# Swapping side chains on a minibinder against a MarR family protein

The target was a MarR family protein from the archaeon Natronoarchaeum. Its binding site spread across a helical surface and onto the neighboring strands and loops.

Target sequence: MDGDPVEVALELLRALEHEELSVADAVDRIETVTTHPATTREILDTAEKRGIIEREDGIIRPQGRTYVSFESQVVQKEGEFECRRCGAGLSTGHFIRFDAGDLGPFGSSCIRKVTGRD

Starting minibinder, 76 residues: NRRRREERYAREAERFIDKQKRRFEEFPYNEEQLEEKIDFLEWLFDNFPPDSKIREQARKFIEELKKAREEVRRRQ

Computed backbone of the complex, before any changes:
């Protein structure tokens, strides 16, 4: 992954469509970018300081309205991939193009779950 | 309904903890990694209200990690 993982994760959090999710579920999404504990904590703290999320009693409420346009921001690539969320083998990988860098690959189901579209 | 929301979040936390357990079983951490993971999980689950079901579930796994840390220390 090219780019700063903190900034990629912040763009992911800014794009979440969930009305609310637990901190554990937010970490699940961040783990598609990075699994490093200190970086994960930095991402959440920075997101809160910048107003990207609100956090109360283990509940995260995304405040951004910059949702992923699946039509224009999601690129599909053919190949042999492993889904960054669930680890499943993929013949088609879905990548989200953020300004800070691309995130993926995901299967079609996982990209919807990660973004909160499903 | 508040009770249904808490039950949903408890199930989500359980799935998250199960994922962390499977990761630990596949790739056991060294002492430093265990310390970092314990500190992170304590910080993460301190976000939930005291005496919540979610914190109780996390406490049990954190205790397991602390026991693993002591075992790694003794073998060194």
């Amino acid at each position: 992954m090219d780019g700063d993982p903190v900034e990629v994760a912040l763009e992911l959090l800014r794009a979440l469509e969930h009305e609310e999710l637990s901190v554990a579920d937010a970490v699940d999404r961040i783990e598609t970018v990075t699994t490093h504990p200190a970086t994960t904590r930095e991402i959440l703290d920075t997101a809160e300081k910048r107003g990207i999320i609100e956090r109360e009693d283990g509940i995260i409420r995304p405040q951004g309205r910059t949702y992923v346009s699946f039509e224009s921001q999601v690129v599909q690539k053919e190949g042999e991939f492993e889904c960054r969320r669930c680890g499943a083998g993929l013949s088609t990988g879905h990548f989200i193009r953020f300004d800070a860098g691309d995130l993926g690959p995901f299967g079609s189901s996982c990209i919807r779950k990660v973004t909160g579209r499903d | 309904n508040r009770r249904r929301r808490e039950e949903r979040y408890a199930r989500e936390a359980e799935r998250f903890i199960d994922k962390q357990k499977r990761r630990f079983e596949e790739f056991p951490y060294n002492e430093e990694q265990l310390e970092e993971k314990i500190d992170f999980l304590e910080w993460l689950f301190d976000n939930f209200p005291p005496d919540s079901k979610i914190r109780e579930q996390a406490r049990k796994f954190i205790e397991e990690l602390k026991k693993a840390r002591e075992e790694v220390r003794r073998r060194q």

The site offered a nonpolar patch at V23, A24 and V27, flanked by acidic E20, D25, D28 and E31. Further surfaces ran from P37 to D45 and from R55 to I59. The binder laid its first helix along the acidic residues and the patch, while its second helix reached from target P37 to target G58.

All the structures and rankings here came from computation, so every statement about binding is a prediction rather than a measurement. Each step was compared with the best design so far, called the reference.

## Step 1: R55A

Binder R55, in the third helix, had no stable contact with the target. Swapping it for alanine left the ranking about the same, and the starting design remained the reference.

The alanine found no partner either, as might be expected away from the interface. Elsewhere, binder R23 settled against target T35, and binder N47 lost its backbone hydrogen bond to target G58.

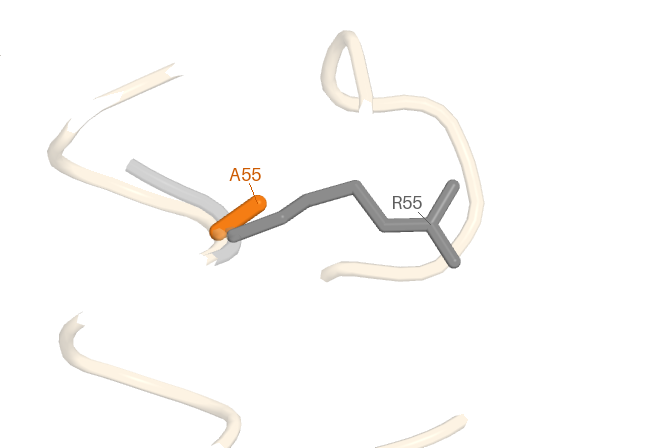
The binder's R55A swap, with the old side chain gray and the new one orange; target residues, blue in these close-ups, are too distant to appear here. These views use one predicted model apiece and draw its polar contacts as dashes; the text goes by what most predictions agree on, which may be fewer bonds.

## Step 2: R5K+W43E

In the binder's first helix, R5 formed a salt bridge with target E20 while lying near the like charge of target R61. In the second, W43 rested on target R41 and L44. With both swapped, the design ranked level with the reference and was not kept.

K5 preserved the bridge without the close approach to R61, and E43 exchanged the tryptophan's packing for a salt bridge with R41. Binder N47 traded its backbone hydrogen bond for packing against target D57 and G58, and binder F48 left G58. The new charge pair may have made up for the missing ring.

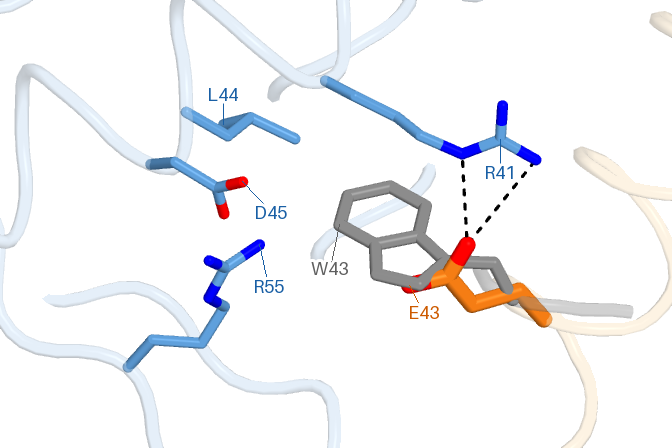
Binder W43E beside target R41, L44, D45 and R55.

## Step 3: F16D

Binder F16 projected from the first helix onto target A24 and V27. Aspartate in its place ranked far worse.

The complex could not be modeled reliably, so there were no new contacts to read. Most likely the swap both uncovered the nonpolar patch and brought a negative charge close to target D28 and E31.

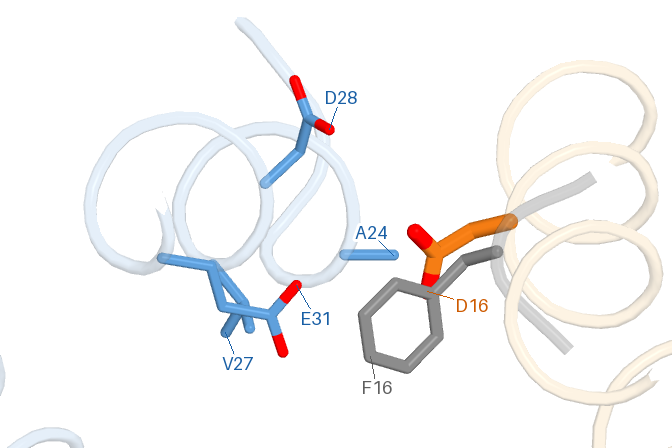
Binder F16D with target A24, V27, D28 and E31.

## Step 4: F40Y+Q57L

F40, in the binder's second helix, lay against target V27, P37 and T40, whereas Q57 in its third helix had no lasting partner. The pair of swaps made no real difference to the ranking.

Y40 held on to P37 and T40 but lost V27, and binder E36 came to rest on P37. L57 stayed out of the interface. The retained aromatic ring apparently did most of the same work.

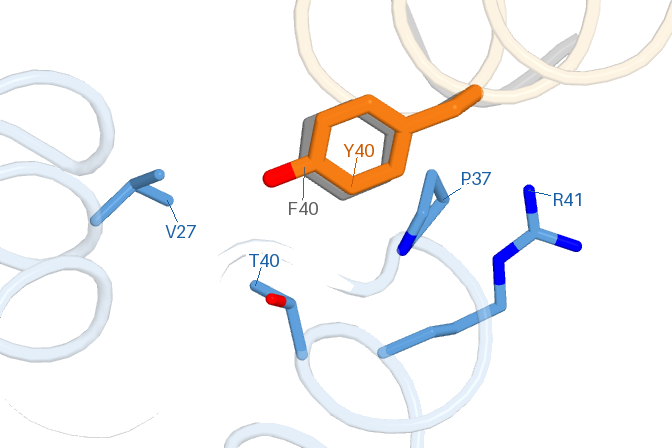
Binder F40Y among target V27, P37, T40 and R41.

## Step 5: F40Y

Here the tyrosine swap came alone, again replacing the binder ring that touched target V27, P37 and T40. It ranked alongside the reference.

The contacts shifted as before, with V27 lost and binder E36 meeting target P37. This suggested that the added hydroxyl was tolerated and that Q57L had been masking neither a benefit nor a cost.

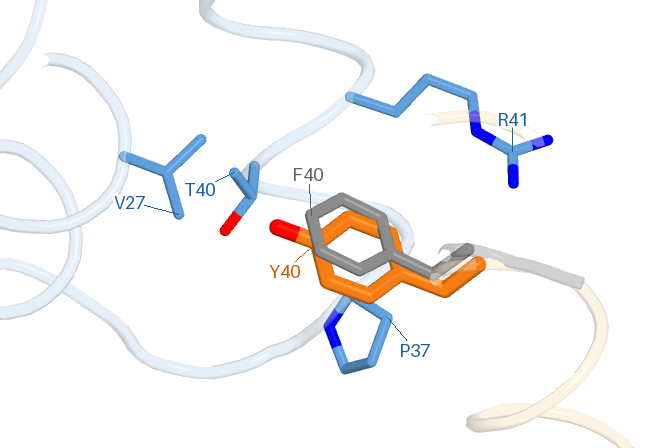
The single binder swap F40Y, with target V27, P37, T40 and R41.

## Step 6: F16V

Valine replaced binder F16, the ring covering target A24 and V27. The design ranked worse.

No dependable placement of the binder emerged. Valine is nonpolar, so hydrophobicity alone seemed insufficient here. Its short, branched side chain probably could not reach across the patch, and it also suits a helix less well.

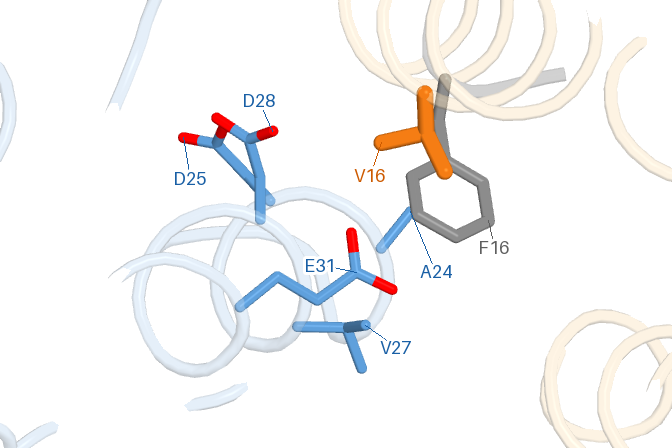
Binder F16V facing target A24, D25, V27, D28 and E31.

## Step 7: F40Y+P50E

The swap of binder F40, over target V27, P37 and T40, was now paired with one at binder P50, a loop residue with no steady hold on the target. The ranking hardly moved, and neither was retained.

Y40 again touched P37 and T40, while E50 engaged nothing on the target. The loop seemed able to accept both a charge and the loss of this proline.

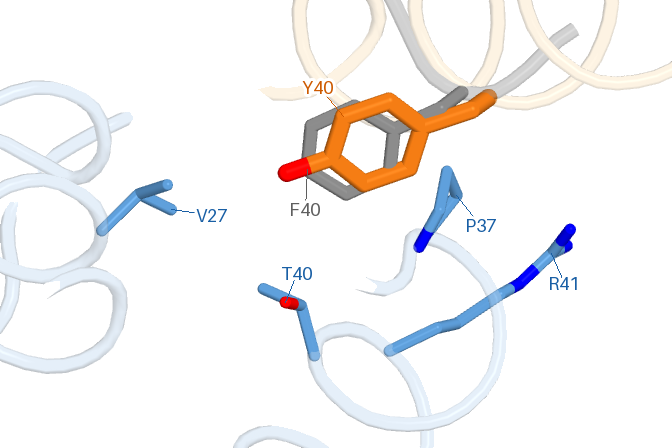
Binder F40Y, from the F40Y+P50E pair, near target V27, P37, T40 and R41.

## Step 8: W43Q

Binder W43, whose indole lay across target R41 and L44, became glutamine. This ranked worse than the reference.

The modeled arrangement was too uncertain to assign contacts. Still, glutamine offers neither tryptophan's broad surface nor the charge with which glutamate paired with R41 in step 2. That could explain the difference, although the glutamate had been accompanied by R5K.

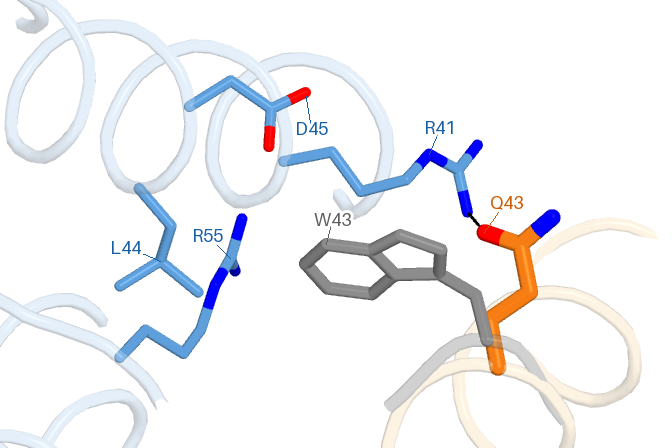
Binder W43Q next to target R41, L44, D45 and R55.

## Step 9: R5Q+K19A

Both swaps fell on the binder's first helix, where R5 paired with target E20 and K19 with target D28. Together they produced a worse ranking.

There was no trustworthy bound structure to inspect. Removing these positive charges plausibly spoiled the match with the acidic surface, but this step alone could not divide the blame.

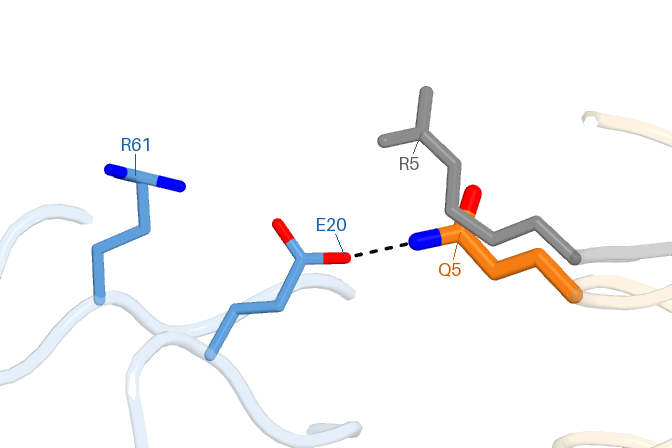
Binder R5Q with target E20 and R61.

## Step 10: R5N

Asparagine replaced binder R5, which bridged to target E20 close to target R61. The result was essentially a tie with the reference.

N5 only grazed E20, so that salt bridge appeared dispensable, perhaps because repulsion from R61 disappeared with it. This cast suspicion on K19A in the previous step, though K19A was never tried alone.

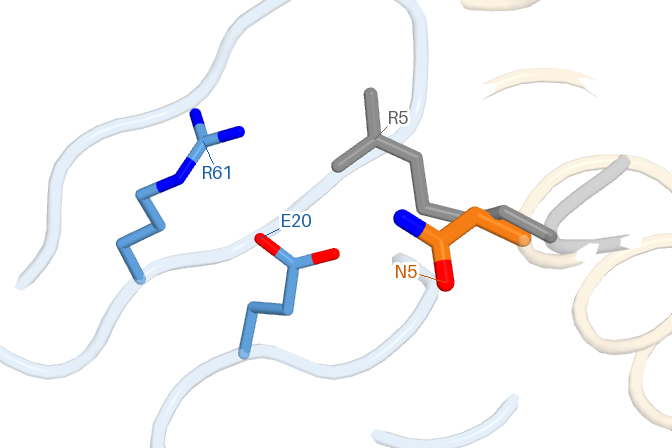
Binder R5N near target E20 and R61.

## Step 11: F16E

Binder F16, seated on target A24 and V27, was changed to glutamate. The variant ranked worse.

Its position on the target could not be established with confidence. With aspartate, valine and glutamate all falling short, the simplest reading was that this spot favored a large nonpolar side chain.

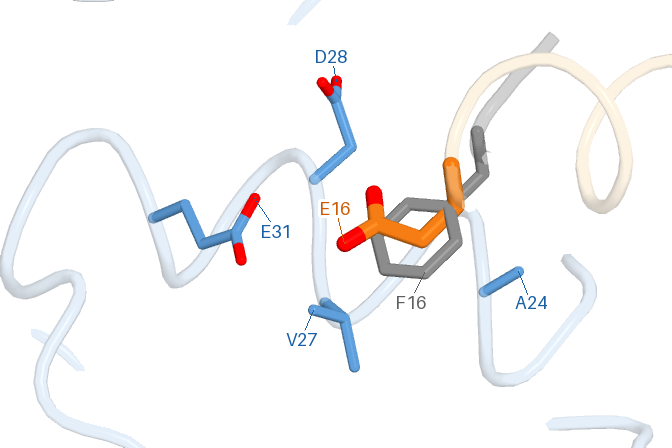
Binder F16E opposite target A24, V27, D28 and E31.

## Step 12: F48G

At the end of the binder's second helix, F48 leaned on target G58. Removing the side chain altogether left the ranking much as it was.

G48 made only glancing contact with target D57 and G58. Unlike F16, this phenylalanine seemed to contribute little in the starting design, which was still the reference.

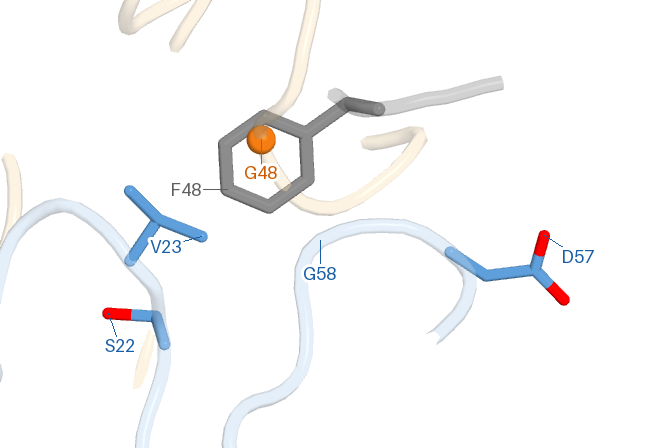
Binder F48G with target S22, V23, D57 and G58.

## Step 13: R5N+N47R

Binder R5, the partner of target E20, was swapped along with second-helix N47, whose backbone was hydrogen-bonded to that of target G58. The design ranked neither better nor worse to any real degree.

N5 made no persistent contact. R47 kept the backbone bond and lay against target R55, bringing like charges together. Any benefit from that packing may have been canceled by repulsion.

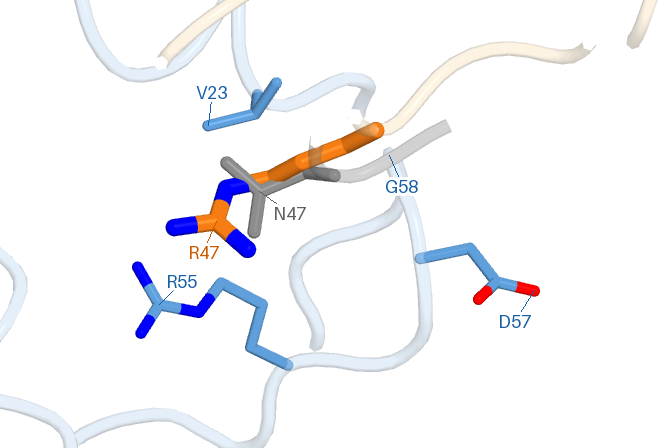
Binder N47R beside target V23, R55, D57 and G58.

## Step 14: D46G+N47F

These swaps were neighbors in the binder's second helix. D46 had no regular target partner, and N47 made the backbone hydrogen bond to target G58. The pair ranked better and became the new reference.

F47 preserved that bond and packed against target R55, while G46 remained out of contact. An aromatic ring can lie along an arginine without the repulsion that R47 faced, which made F47 an attractive explanation. However, D46G also removed a charge and loosened the backbone, and the swaps were not separated.

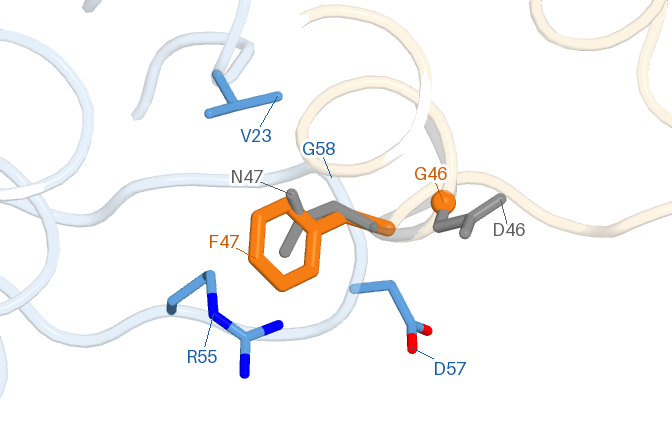
Binder N47F and D46G with target V23, R55, D57 and G58.

## Step 15: K19R+W43F

In the new reference, binder K19 formed a salt bridge with target D28, and binder W43 covered target R41 and L44. With arginine and phenylalanine in their places, the design ranked far worse.

R19 bridged to target D28 and E31, and F43 touched target R41, L44 and D45. Meanwhile, binder E12 lost its packing on target D25, and binder Q20 lost a hydrogen bond to E31. The first helix may have been seated less well, but the contacts did not readily explain so large a drop.

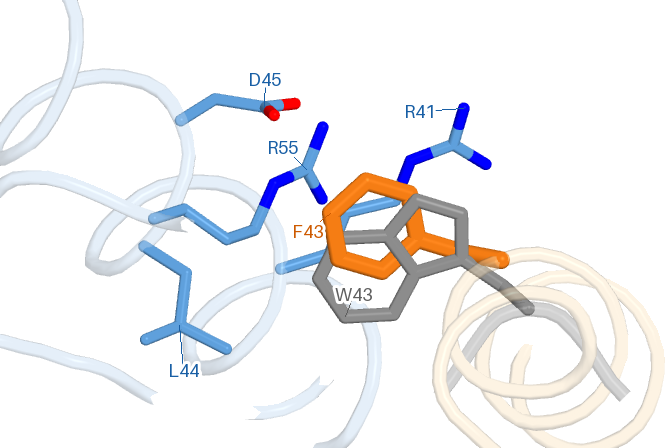
Binder W43F against target R41, L44, D45 and R55.

## Step 16: F47Y

This swap added a hydroxyl to binder F47, which lay on target R55 and shared a backbone hydrogen bond with target G58. A worse ranking followed, so phenylalanine stayed.

Y47 packed against target R55, D57 and G58, but the backbone bond was gone. Binder Y9 also lost its packing on target E20, although binder R15 gained a salt bridge with target D28 and binder R23 met target T35. Making room for the hydroxyl may have pulled the backbones out of register.

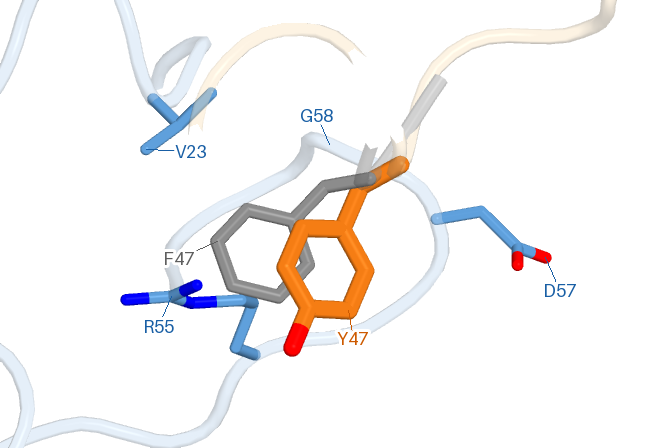
Binder F47Y among target V23, R55, D57 and G58.

## Step 17: W43F+F45E

Binder W43, on target R41 and L44, was swapped together with F45, a second-helix residue with no sustained target contact. The combination ranked worse.

F43 again reached R41, L44 and D45, and binder F47 picked up target V23 and I60. In the first helix, Y9 lost packing on target E20 and L21, and E12 on target D25. Both designs containing W43F had thus lost ground and shed first-helix contacts, hinting that the smaller ring altered the binder's seating. Neither isolated it, and F45E could have disturbed the binder's own fold.

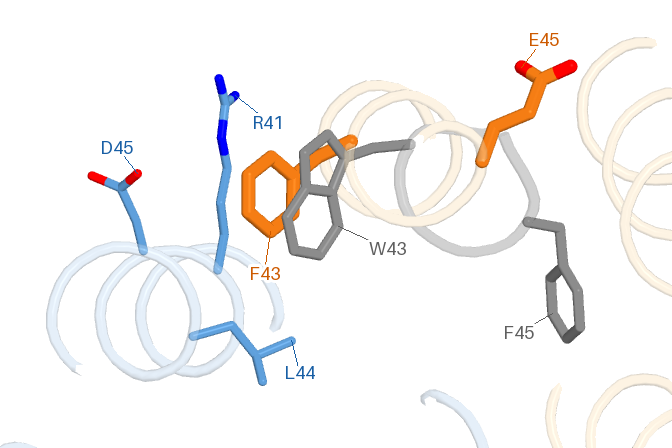
Binder W43F and F45E with target R41, L44 and D45.

## Step 18: P49I

Binder P49 sat in the loop just after the second helix, without a consistent target contact. Isoleucine there ranked better and was carried forward with D46G+N47F.

I49 itself merely brushed target D57 and G58, but the second helix changed partners. Binder E36 gained target P37, F47 gained target V23, and F48 left target G58 and met target A24, while binder F40 lost target V27. Releasing the proline's backbone constraint probably let the helix settle differently on the nonpolar patch.

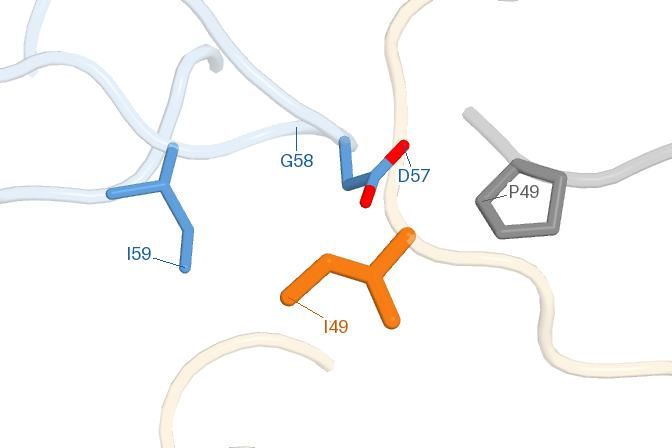
Binder P49I near target D57, G58 and I59, with the old binder laid onto the new pose.

## Step 19: E36D+F48M

Along the binder's second helix, E36 now touched target P37, and F48 lay on target V23 and A24. The double swap ranked better and became the reference.

D36 and M48 kept those same partners. Binder F47 added contact with target D57, and binder R5 no longer sat close to target R61. Flexible methionine may have fitted the patch more comfortably, or the shorter aspartate may have suited P37, but the contacts did not settle which mattered.

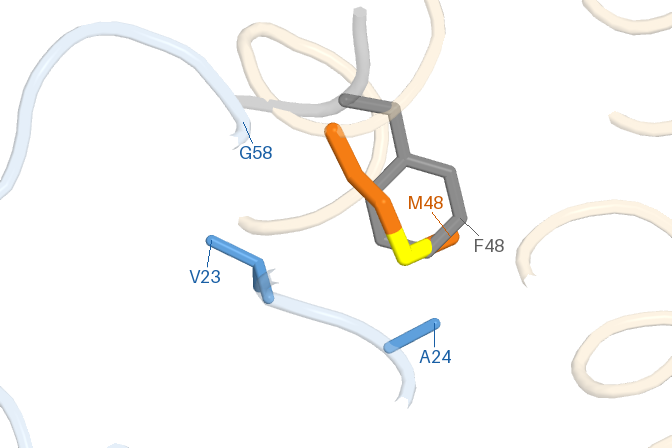
Binder F48M with target V23, A24 and G58.

## The design with E36D+D46G+N47F+F48M+P49I

This last reference was the best design overall. It ranked far better than the start, and its interface was predicted with confidence.

Final sequence: NRRRREERYAREAERFIDKQKRRFEEFPYNEEQLEDKIDFLEWLFGFMIPDSKIREQARKFIEELKKAREEVRRRQ

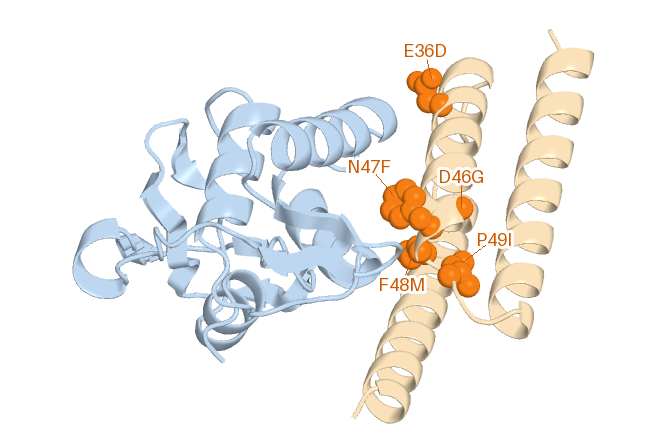
The whole final complex, with the target pale blue, the binder pale orange and the side chains that differ from the start shown as orange spheres.

## What this target wanted from a binder

On the binder's first helix, the predictions favored a large nonpolar side chain at position 16, where phenylalanine covered target A24 and V27. Around it, binder K19, Q20 and R23 supplied positive or hydrogen-bonding partners for the acidic pair of target D28 and E31. Binder Y9 and E12 hydrogen-bonded to target E20 and S22, respectively, though neither was varied. Position 5 could do without its salt bridge.

On the second helix, the favored arrangement had an aromatic ring at 40 against target P37 and T40, tryptophan at 43 over target R41 and L44, and the untested leucine at 44 on target V23 and V27. Phenylalanine at 47, introduced with glycine at 46, lay on target R55 while keeping the backbone bond to target G58. Isoleucine was preferred to proline at 49, and methionine at 48 was favored together with aspartate at 36.

The predictions argued against acidic residues or valine at binder position 16, glutamine at 43, tyrosine at 47, and removing the charges at 5 and 19 together. Phenylalanine at 43 was also suspect, though it appeared only alongside other swaps. Several of the lower-ranking designs gained contacts at the swapped residue while losing others farther away, so a side chain was best judged by how both helices sat around it.